The starting design is a nanobody directed at a ProQ/FinO family protein from Ancylobacter. Everything said here about structure and binding is a computed prediction, and none of it comes from an assay.

Target sequence: MNAVETPVEKWRQRKTRAEATRELLVQRFPRCFMPKGQPKLPLQKGIRQAIRAVAPEISARRLHEALSDYVHGRTYLRAMTAGAARIDLDGWPDGIVSEDEAREARVRLRRADRNAARKGADHGHRDAA

Starting nanobody: EVQLVESGGGLVQPGGSLRLSCAASGSILSILPMAWYRQAPGKGRELVAGIFNDGGTDYADSVKGRFTISRDNAKNTLYLQMNSLRPEDTAVYYCAFLARTRGLPSWYAYWGQGTLVTVSS

The predicted pose of the binder on its target:
């Protein structure tokens, strides 16, 4: 009797899980993770391992989904400039953004900006990223 | 360009006190956390104390109760009051902070050149 889950329904469930996990990360590590639509700072390399060490209640899958959603957002990509500081879970500097990483972020940001422009001028539906 | 100038280091006997200062200059638009780090010979750099814009502080366990971090936002100056100094506090002390500045697009970490603190009989 159950309806077949469509690709759109699967995407919504993944998006909902990612958003919930991002909210948990903001709550648990408020000096490292910023809410959707707020300016971000680049994360330390190894942030996934650092989170898993102190927050084992977050599954590896949920963490991967949340971090992927977080780092592909436009506010994060804007922060990825050459030489910019990376931060650890407590908000302290730990590394920098390399020139190669910044170049890749610029490519991704231009792609994201084109996608937002094609969706028209409706108000900031992308403000969550 | 942003520059950090540390001062207040020196030689002191065990049990003594020193007050470190770090003044930031340049076109600073905003500052996030400011911190003191130290590096002893043959060891890695470690966080000593940090202070956020909201006044929240964090201290290494080895200095809690002996060191006090503070800041003067009007002067962009960071302080570390070090009391009851011990030989293991001997290190080069560095100030650091994250800042946005005029002409740069993001947050960058700025470090001082270091000031030596020696605690010895």
């Amino acid at each position: 009797m159950n309806a077949v889950e469509t690709p759109v329904e699967k995407w919504r469930q993944r998006k909902t899980r990612a958003e919930a996990t991002r909210e948990l990360l903001v709550q648990r590590f408020p000096r490292c993770f910023m809410p959707k639509g707020q300016p971000k700072l680049p994360l330390q390399k190894g942030i996934r391992q650092a989170i898993r060490a102190v927050a084992p209640e977050i599954s590896a899958r949920r963490l991967h989904e949340a971090l992927s959603d977080y780092v592909h957002g436009r506010t994060y990509l804007r922060a990825m400039t050459a030489g910019a500081a990376r931060i650890d879970l407590d908000g302290w500097p730990d590394g920098i953004v390399s020139e190669d990483e910044a170049r890749e972020a610029r490519v991704r940001l231009r792609r994201a900006d084109r996608n937002a422009a094609r969706k028209g001028a409706d108000h900031g539906h992308r403000d969550a990223a | 360009e942003v520059q950090l100038v540390e001062s207040g280091g020196g030689l002191v006997q065990p049990g003594g006190s020193l007050r470190l200062s770090c003044a930031a200059s340049g076109s600073i638009l905003s500052i996030l956390p400011m911190a003191w780090y130290r590096q002893a010979p043959g060891k890695g750099r470690e966080l000593v104390a940090g202070i956020f814009n909201d006044g929240g502080t964090d201290y290494a366990d080895s200095v809690k109760g002996r060191f006090t971090i503070s800041r003067d936002n009007a002067k962009n100056t960071l302080y570390l009051q070090m009391n009851s100094l011990r030989p293991e506090d001997t290190a080069v002390y560095y100030c650091a902070f994250l800042a946005r500045t005029r002409g740069l697009p993001s947050w960058y970490a700025y470090w001082g050149q270091g000031t030596l603190v020696t605690v010895s009989s």

Residues are numbered sequentially along each chain, without an antibody numbering scheme. The nanobody surrounds the target's W92 with P33 and A35 from CDR1, L47 from the framework and F52 from CDR2. F52 also rests on the target's R31, which forms a salt bridge with the binder's D54. The binder's L32 and W107 lie against the target's L41, while L98 and A109 cover its P93. CDR3 residues 105 to 108 run along the target's A79 to A85, held partly by hydrogen bonds. Each round alters the best design so far, called the reference.

Q: What do G56→D in CDR2 and W107→Y in CDR3 do?

A: Predicted binding is improved, and both are carried forward. G56 only grazes the target's R31, whereas D56 offers a carboxylate that forms a salt bridge with it. Y107 preserves the tryptophan's packing on the target's L41 and its backbone hydrogen bond with A85. The new charge pair is the likelier source of the gain.

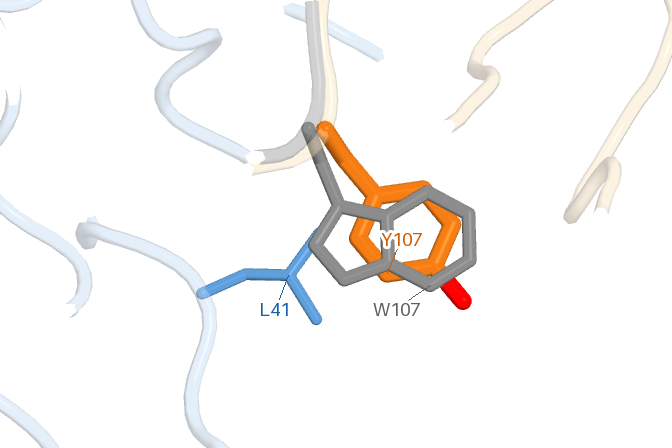
W107→Y beside the target's L41, with the old side chain gray, the new one orange and target residues blue. These views use one predicted model apiece and draw its polar contacts as dashes; the text follows the consensus of the predictions, so the two can differ.

Q: How does the design fare with M34→Q in CDR1 and I51→T in CDR2?

A: The pair is expected to reduce affinity, so the reference stands. Both positions only brush the target's W92, before and after, and the contacts do not explain the loss. More polar side chains here may disturb the nanobody's own core.

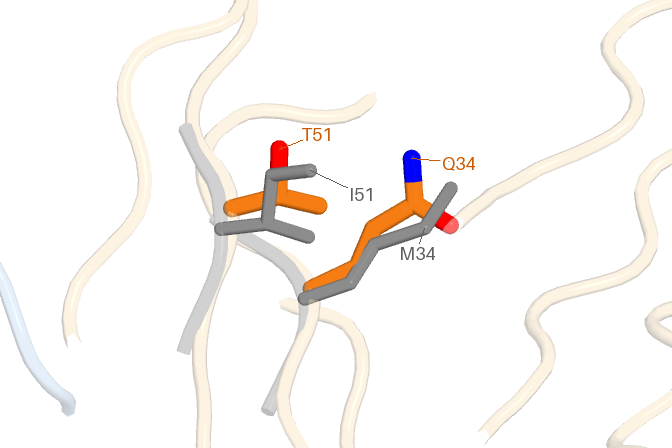
M34→Q and I51→T, with no target residue near enough to be drawn.

Q: What about R102→E and Y107→W, both in CDR3?

A: Predicted binding is essentially unchanged, and neither is adopted. Position 102 has no lasting target contact with either charge, and either ring at 107 lies on the target's L41 with the backbone bonded to A85. Elsewhere, the binder's L98 gains packing on L41, while Y108 loses a hydrogen bond to the target's A82 backbone. Tyrosine and tryptophan appear about equally suitable at 107.

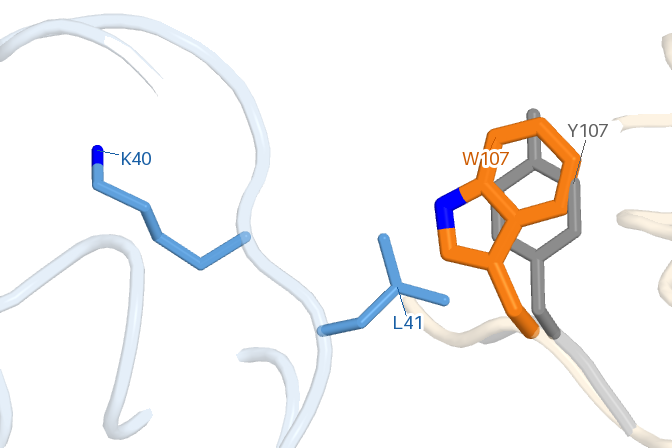
Y107→W with the target's K40 and L41.

Q: What follows from L98→S, P105→K and Y107→F in CDR3?

A: Predicted binding is greatly reduced, and the reference is kept. In it, L98 lightly touches the target's L41, A85, I87 and G91, P105 rests on T81, and Y107 on L41. The variant has no reliable placement, so its contacts cannot be read. A small polar serine may suit that nonpolar patch poorly, and losing proline may loosen the loop.

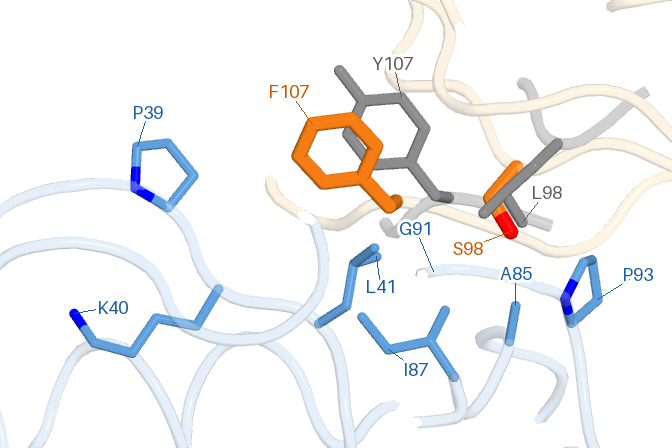
Y107→F and L98→S among the target's L41, A85, I87, P93 and neighboring residues.

Q: And P33→I in CDR1 with Y108→N in CDR3?

A: These are expected to reduce affinity sharply and are discarded. P33 sits on the target's W92. Y108 hydrogen-bonds to T81 and the A82 backbone while lying over G83 and A84, which asparagine is probably too short to match. No dependable complex emerges, and either substitution could be responsible.

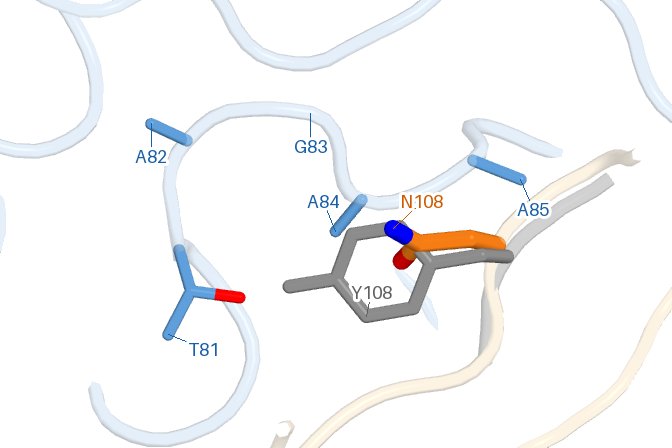
Y108→N beside the target's T81 to A85.

Q: What happens with P33→E in CDR1, F52→R in CDR2 and A109→V in CDR3?

A: The trio is expected to enhance affinity and joins the reference. E33 still packs on the target's W92, and the larger V109 on P93. R52 retains the phenylalanine's packing on the target's R31 and W92 and adds a hydrogen bond to the D90 backbone. It also brings positive charge close to R31, which the binder's nearby acidic residues may offset. The individual contributions cannot be separated.

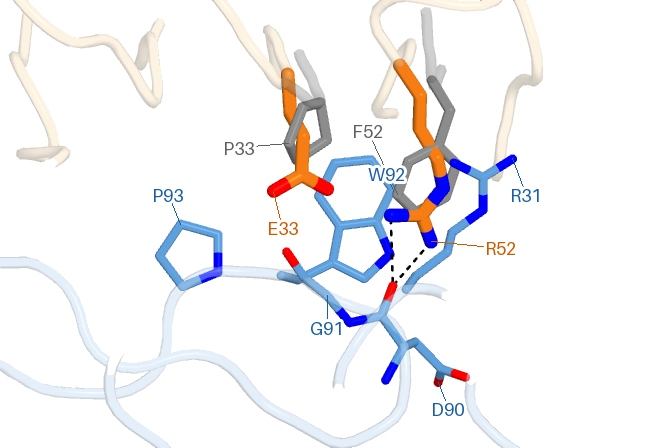
F52→R and P33→E with the target's R31 and D90 to P93.

Q: How do D56→L in CDR2 and L98→I in CDR3 compare?

A: Predicted binding is much reduced, with no trustworthy placement, and both are dropped. Leucine cannot form D56's salt bridge with the target's R31. L98 packs on the target's P93, and isoleucine, which branches nearer the backbone, may fit differently there.

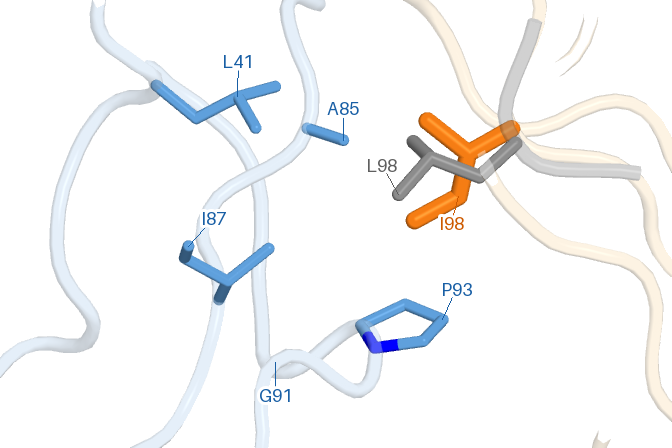
L98→I near the target's L41, A85, I87, G91 and P93.

Q: What comes of L32→V in CDR1, D54→E in CDR2 and S106→P in CDR3?

A: Together they are expected to reduce affinity substantially, leaving the reference in place. The shorter V32 loses the target's L41, and E54 merely skims R31 where D54 forms a salt bridge. Proline cannot donate hydrogen bonds, and P106 only packs on the target's T81, where serine bonds to both T81 and the A79 backbone. The binder's P105 also leaves T81, and Y108 loses its bonds to T81 and A82, suggesting that the disturbance spreads along the loop.

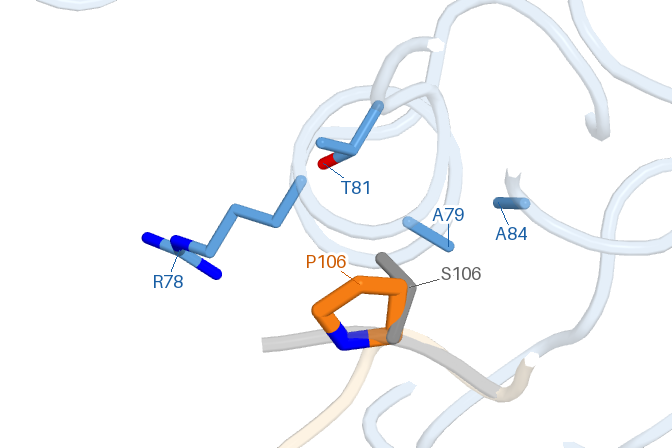
S106→P with the target's R78, A79, T81 and A84.

Q: What is the effect of Y107→M and Y108→S in CDR3?

A: Predicted binding is heavily reduced, and neither is retained. The tyrosines cover the target's L41 and its T81 to A84 stretch, and the variant finds no convincing position without them. Flexible methionine and small serine probably cannot replace those broad, flat rings.

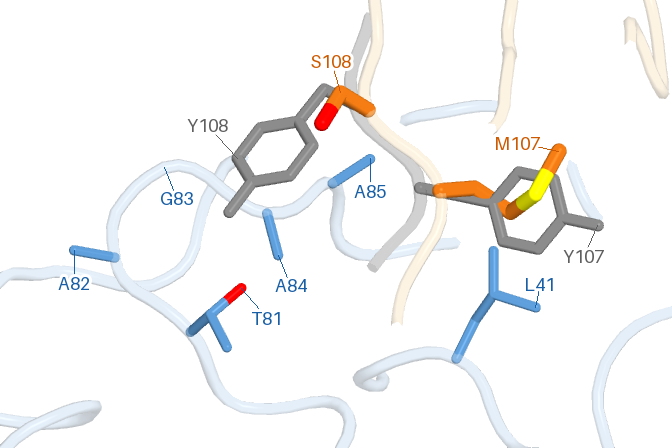
Y108→S and Y107→M, overlaid on the reference's pose, with the target's L41 and T81 to A85.

Q: How does the nanobody respond to M34→F in CDR1, D54→S in CDR2 and Y108→V in CDR3?

A: The set is expected to reduce affinity greatly and is not kept. F34, like methionine, hardly touches the target's W92, while S54 gives up the R31 salt bridge and V108 loses the tyrosine's hold on T81 to A84. The nanobody shifts: its A35 and D58 engage the target's W92, and its Y37 bonds to the P93 backbone. These gains apparently fall short, as the binder's L32, P105 and S106 also lose contacts with the target's L41, T81 and A79, respectively.

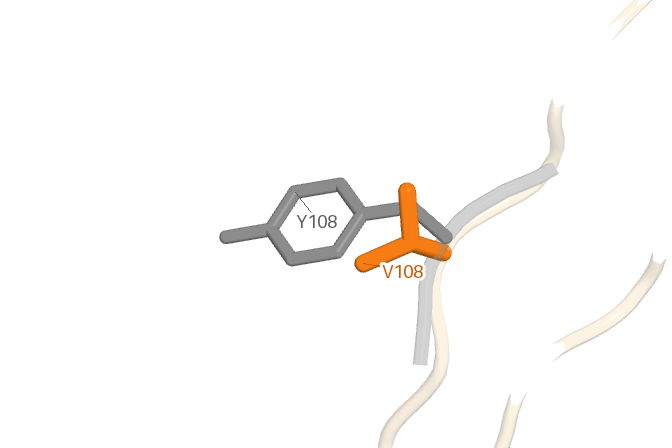
Y108→V, with the earlier binder overlaid on the new pose and no target residue within drawing range.

Q: What do S30→I and A35→I in CDR1 bring?

A: Predicted binding is improved, and the reference takes both. Position 30 makes no stable target contact either way. A35 has none in the outgoing reference, but the bulkier I35 reaches the target's W92 and P93, plausibly filling a nonpolar gap. The binder's D58 also gains a hydrogen bond to W92, while P105 slips off the target's T81.

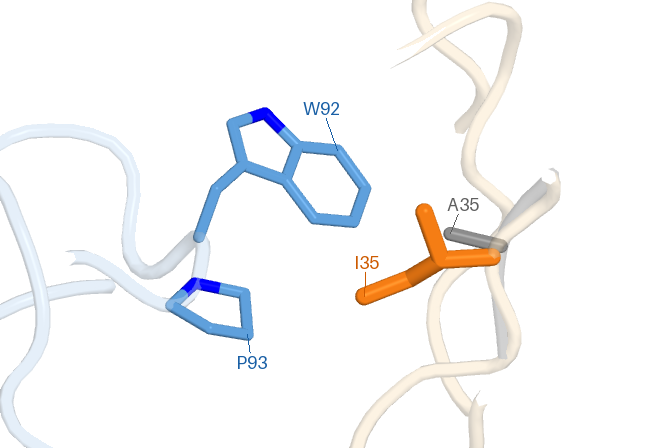
A35→I next to the target's W92 and P93.

Q: What about Y108→T and V109→L in CDR3?

A: A large reduction in affinity is expected, so the reference remains. The variant cannot be placed with confidence. Threonine has a hydroxyl but probably lacks the tyrosine's reach toward the target's T81 and A82, and leucine might crowd the P93 contact that valine makes.

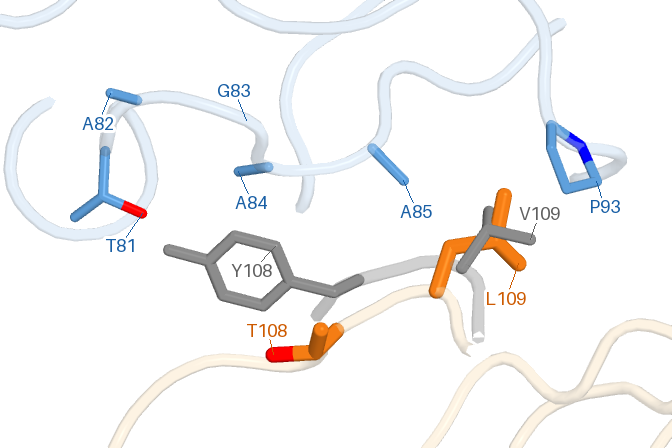
Y108→T and V109→L, superposed on the reference's pose, with the target's T81 to A85 and P93.

Q: How do G50→S and I51→L in CDR2 turn out?

A: Predicted binding is severely reduced, the placement is uncertain, and both are set aside. The original residues make only glancing contact with the target's W92, which does not account for so large an effect. A side chain at 50 may take up room that W92 needs.

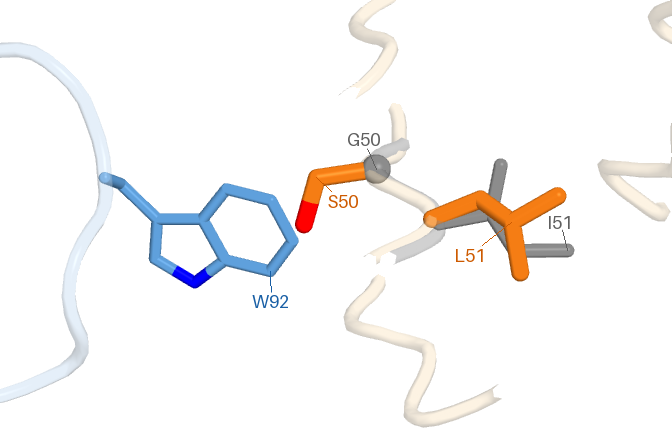
G50→S and I51→L, overlaid on the reference's pose, beside the target's W92.

Q: What results from D58→N in CDR2 and L98→F in CDR3?

A: They are expected to reduce affinity and are not carried forward. F98 adds the target's A85 and I87 to leucine's contacts with L41 and P93. N58 still rests against the target's W92 but loses aspartate's hydrogen bond to it. That loss may outweigh the wider packing, or the ring may fit awkwardly.

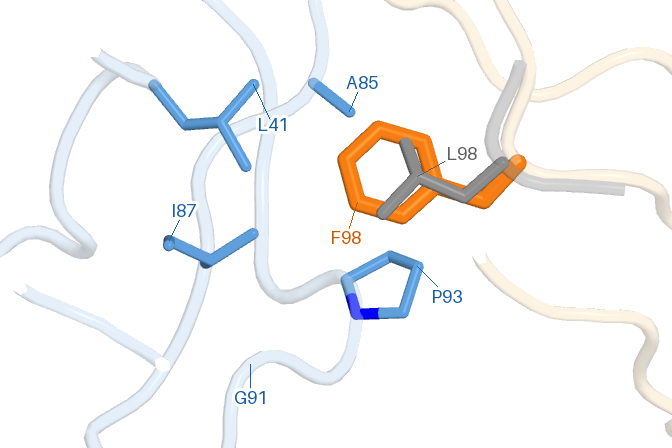
L98→F among the target's L41, A85, I87, G91 and P93.

Q: And L98→M with Y108→G in CDR3?

A: Predicted binding is drastically reduced, and the reference holds. No credible arrangement appears. Methionine is more flexible than the leucine lying on the target's L41 and P93, and glycine removes the entire side chain that engages T81 to A84, which seems the greater loss.

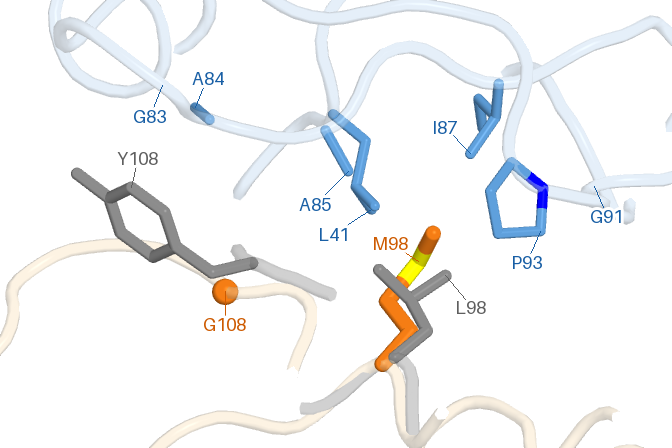
L98→M and Y108→G, superposed on the reference's pose, near the target's L41, G83 to A85 and P93.

The best design overall is the reference formed in round 11, carrying S30→I, P33→E, A35→I, F52→R, G56→D, W107→Y and A109→V. Its modelled interface is confident, and its predicted binding is greatly improved over the start.

Final nanobody: EVQLVESGGGLVQPGGSLRLSCAASGSILIILEMIWYRQAPGKGRELVAGIRNDGDTDYADSVKGRFTISRDNAKNTLYLQMNSLRPEDTAVYYCAFLARTRGLPSYYVYWGQGTLVTVSS

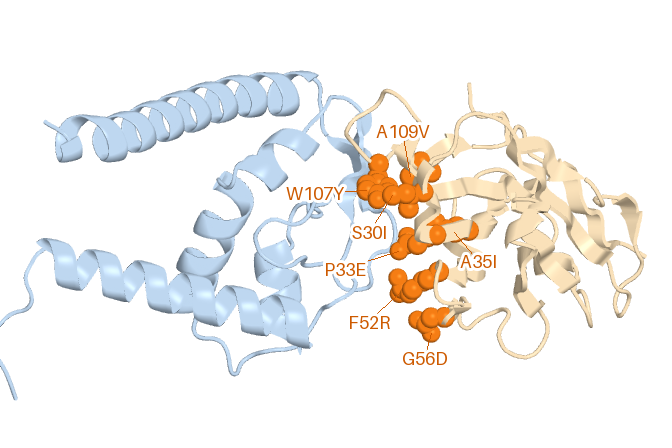
The whole final complex, with the target pale blue, the binder pale orange and side chains that differ from the start as orange spheres.

Q: What does this target want from a binder?

A: The predictions favor close packing around the target's W92 and P93, supplied by the binder's E33, I35, L47, R52, L98 and V109, with D58 hydrogen-bonding to W92. They favor short acidic side chains at binder positions 54 and 56, facing the target's R31, and accept arginine at 52, where it reaches the D90 backbone. The target's L41 is well served by leucine at 32 and tyrosine or tryptophan at 107, whose backbone pairs with A85. Along the target's A79 to A84, the preferred partners are S106 and Y108, combining hydrogen bonds with a flat ring.

The predictions most consistently disfavor smaller side chains at binder position 108. Variants that replace L98, remove the aspartates facing R31, put proline at 106, or alter M34, G50 or I51 also fare worse. All of these changes come with other substitutions, so each warning is an inference.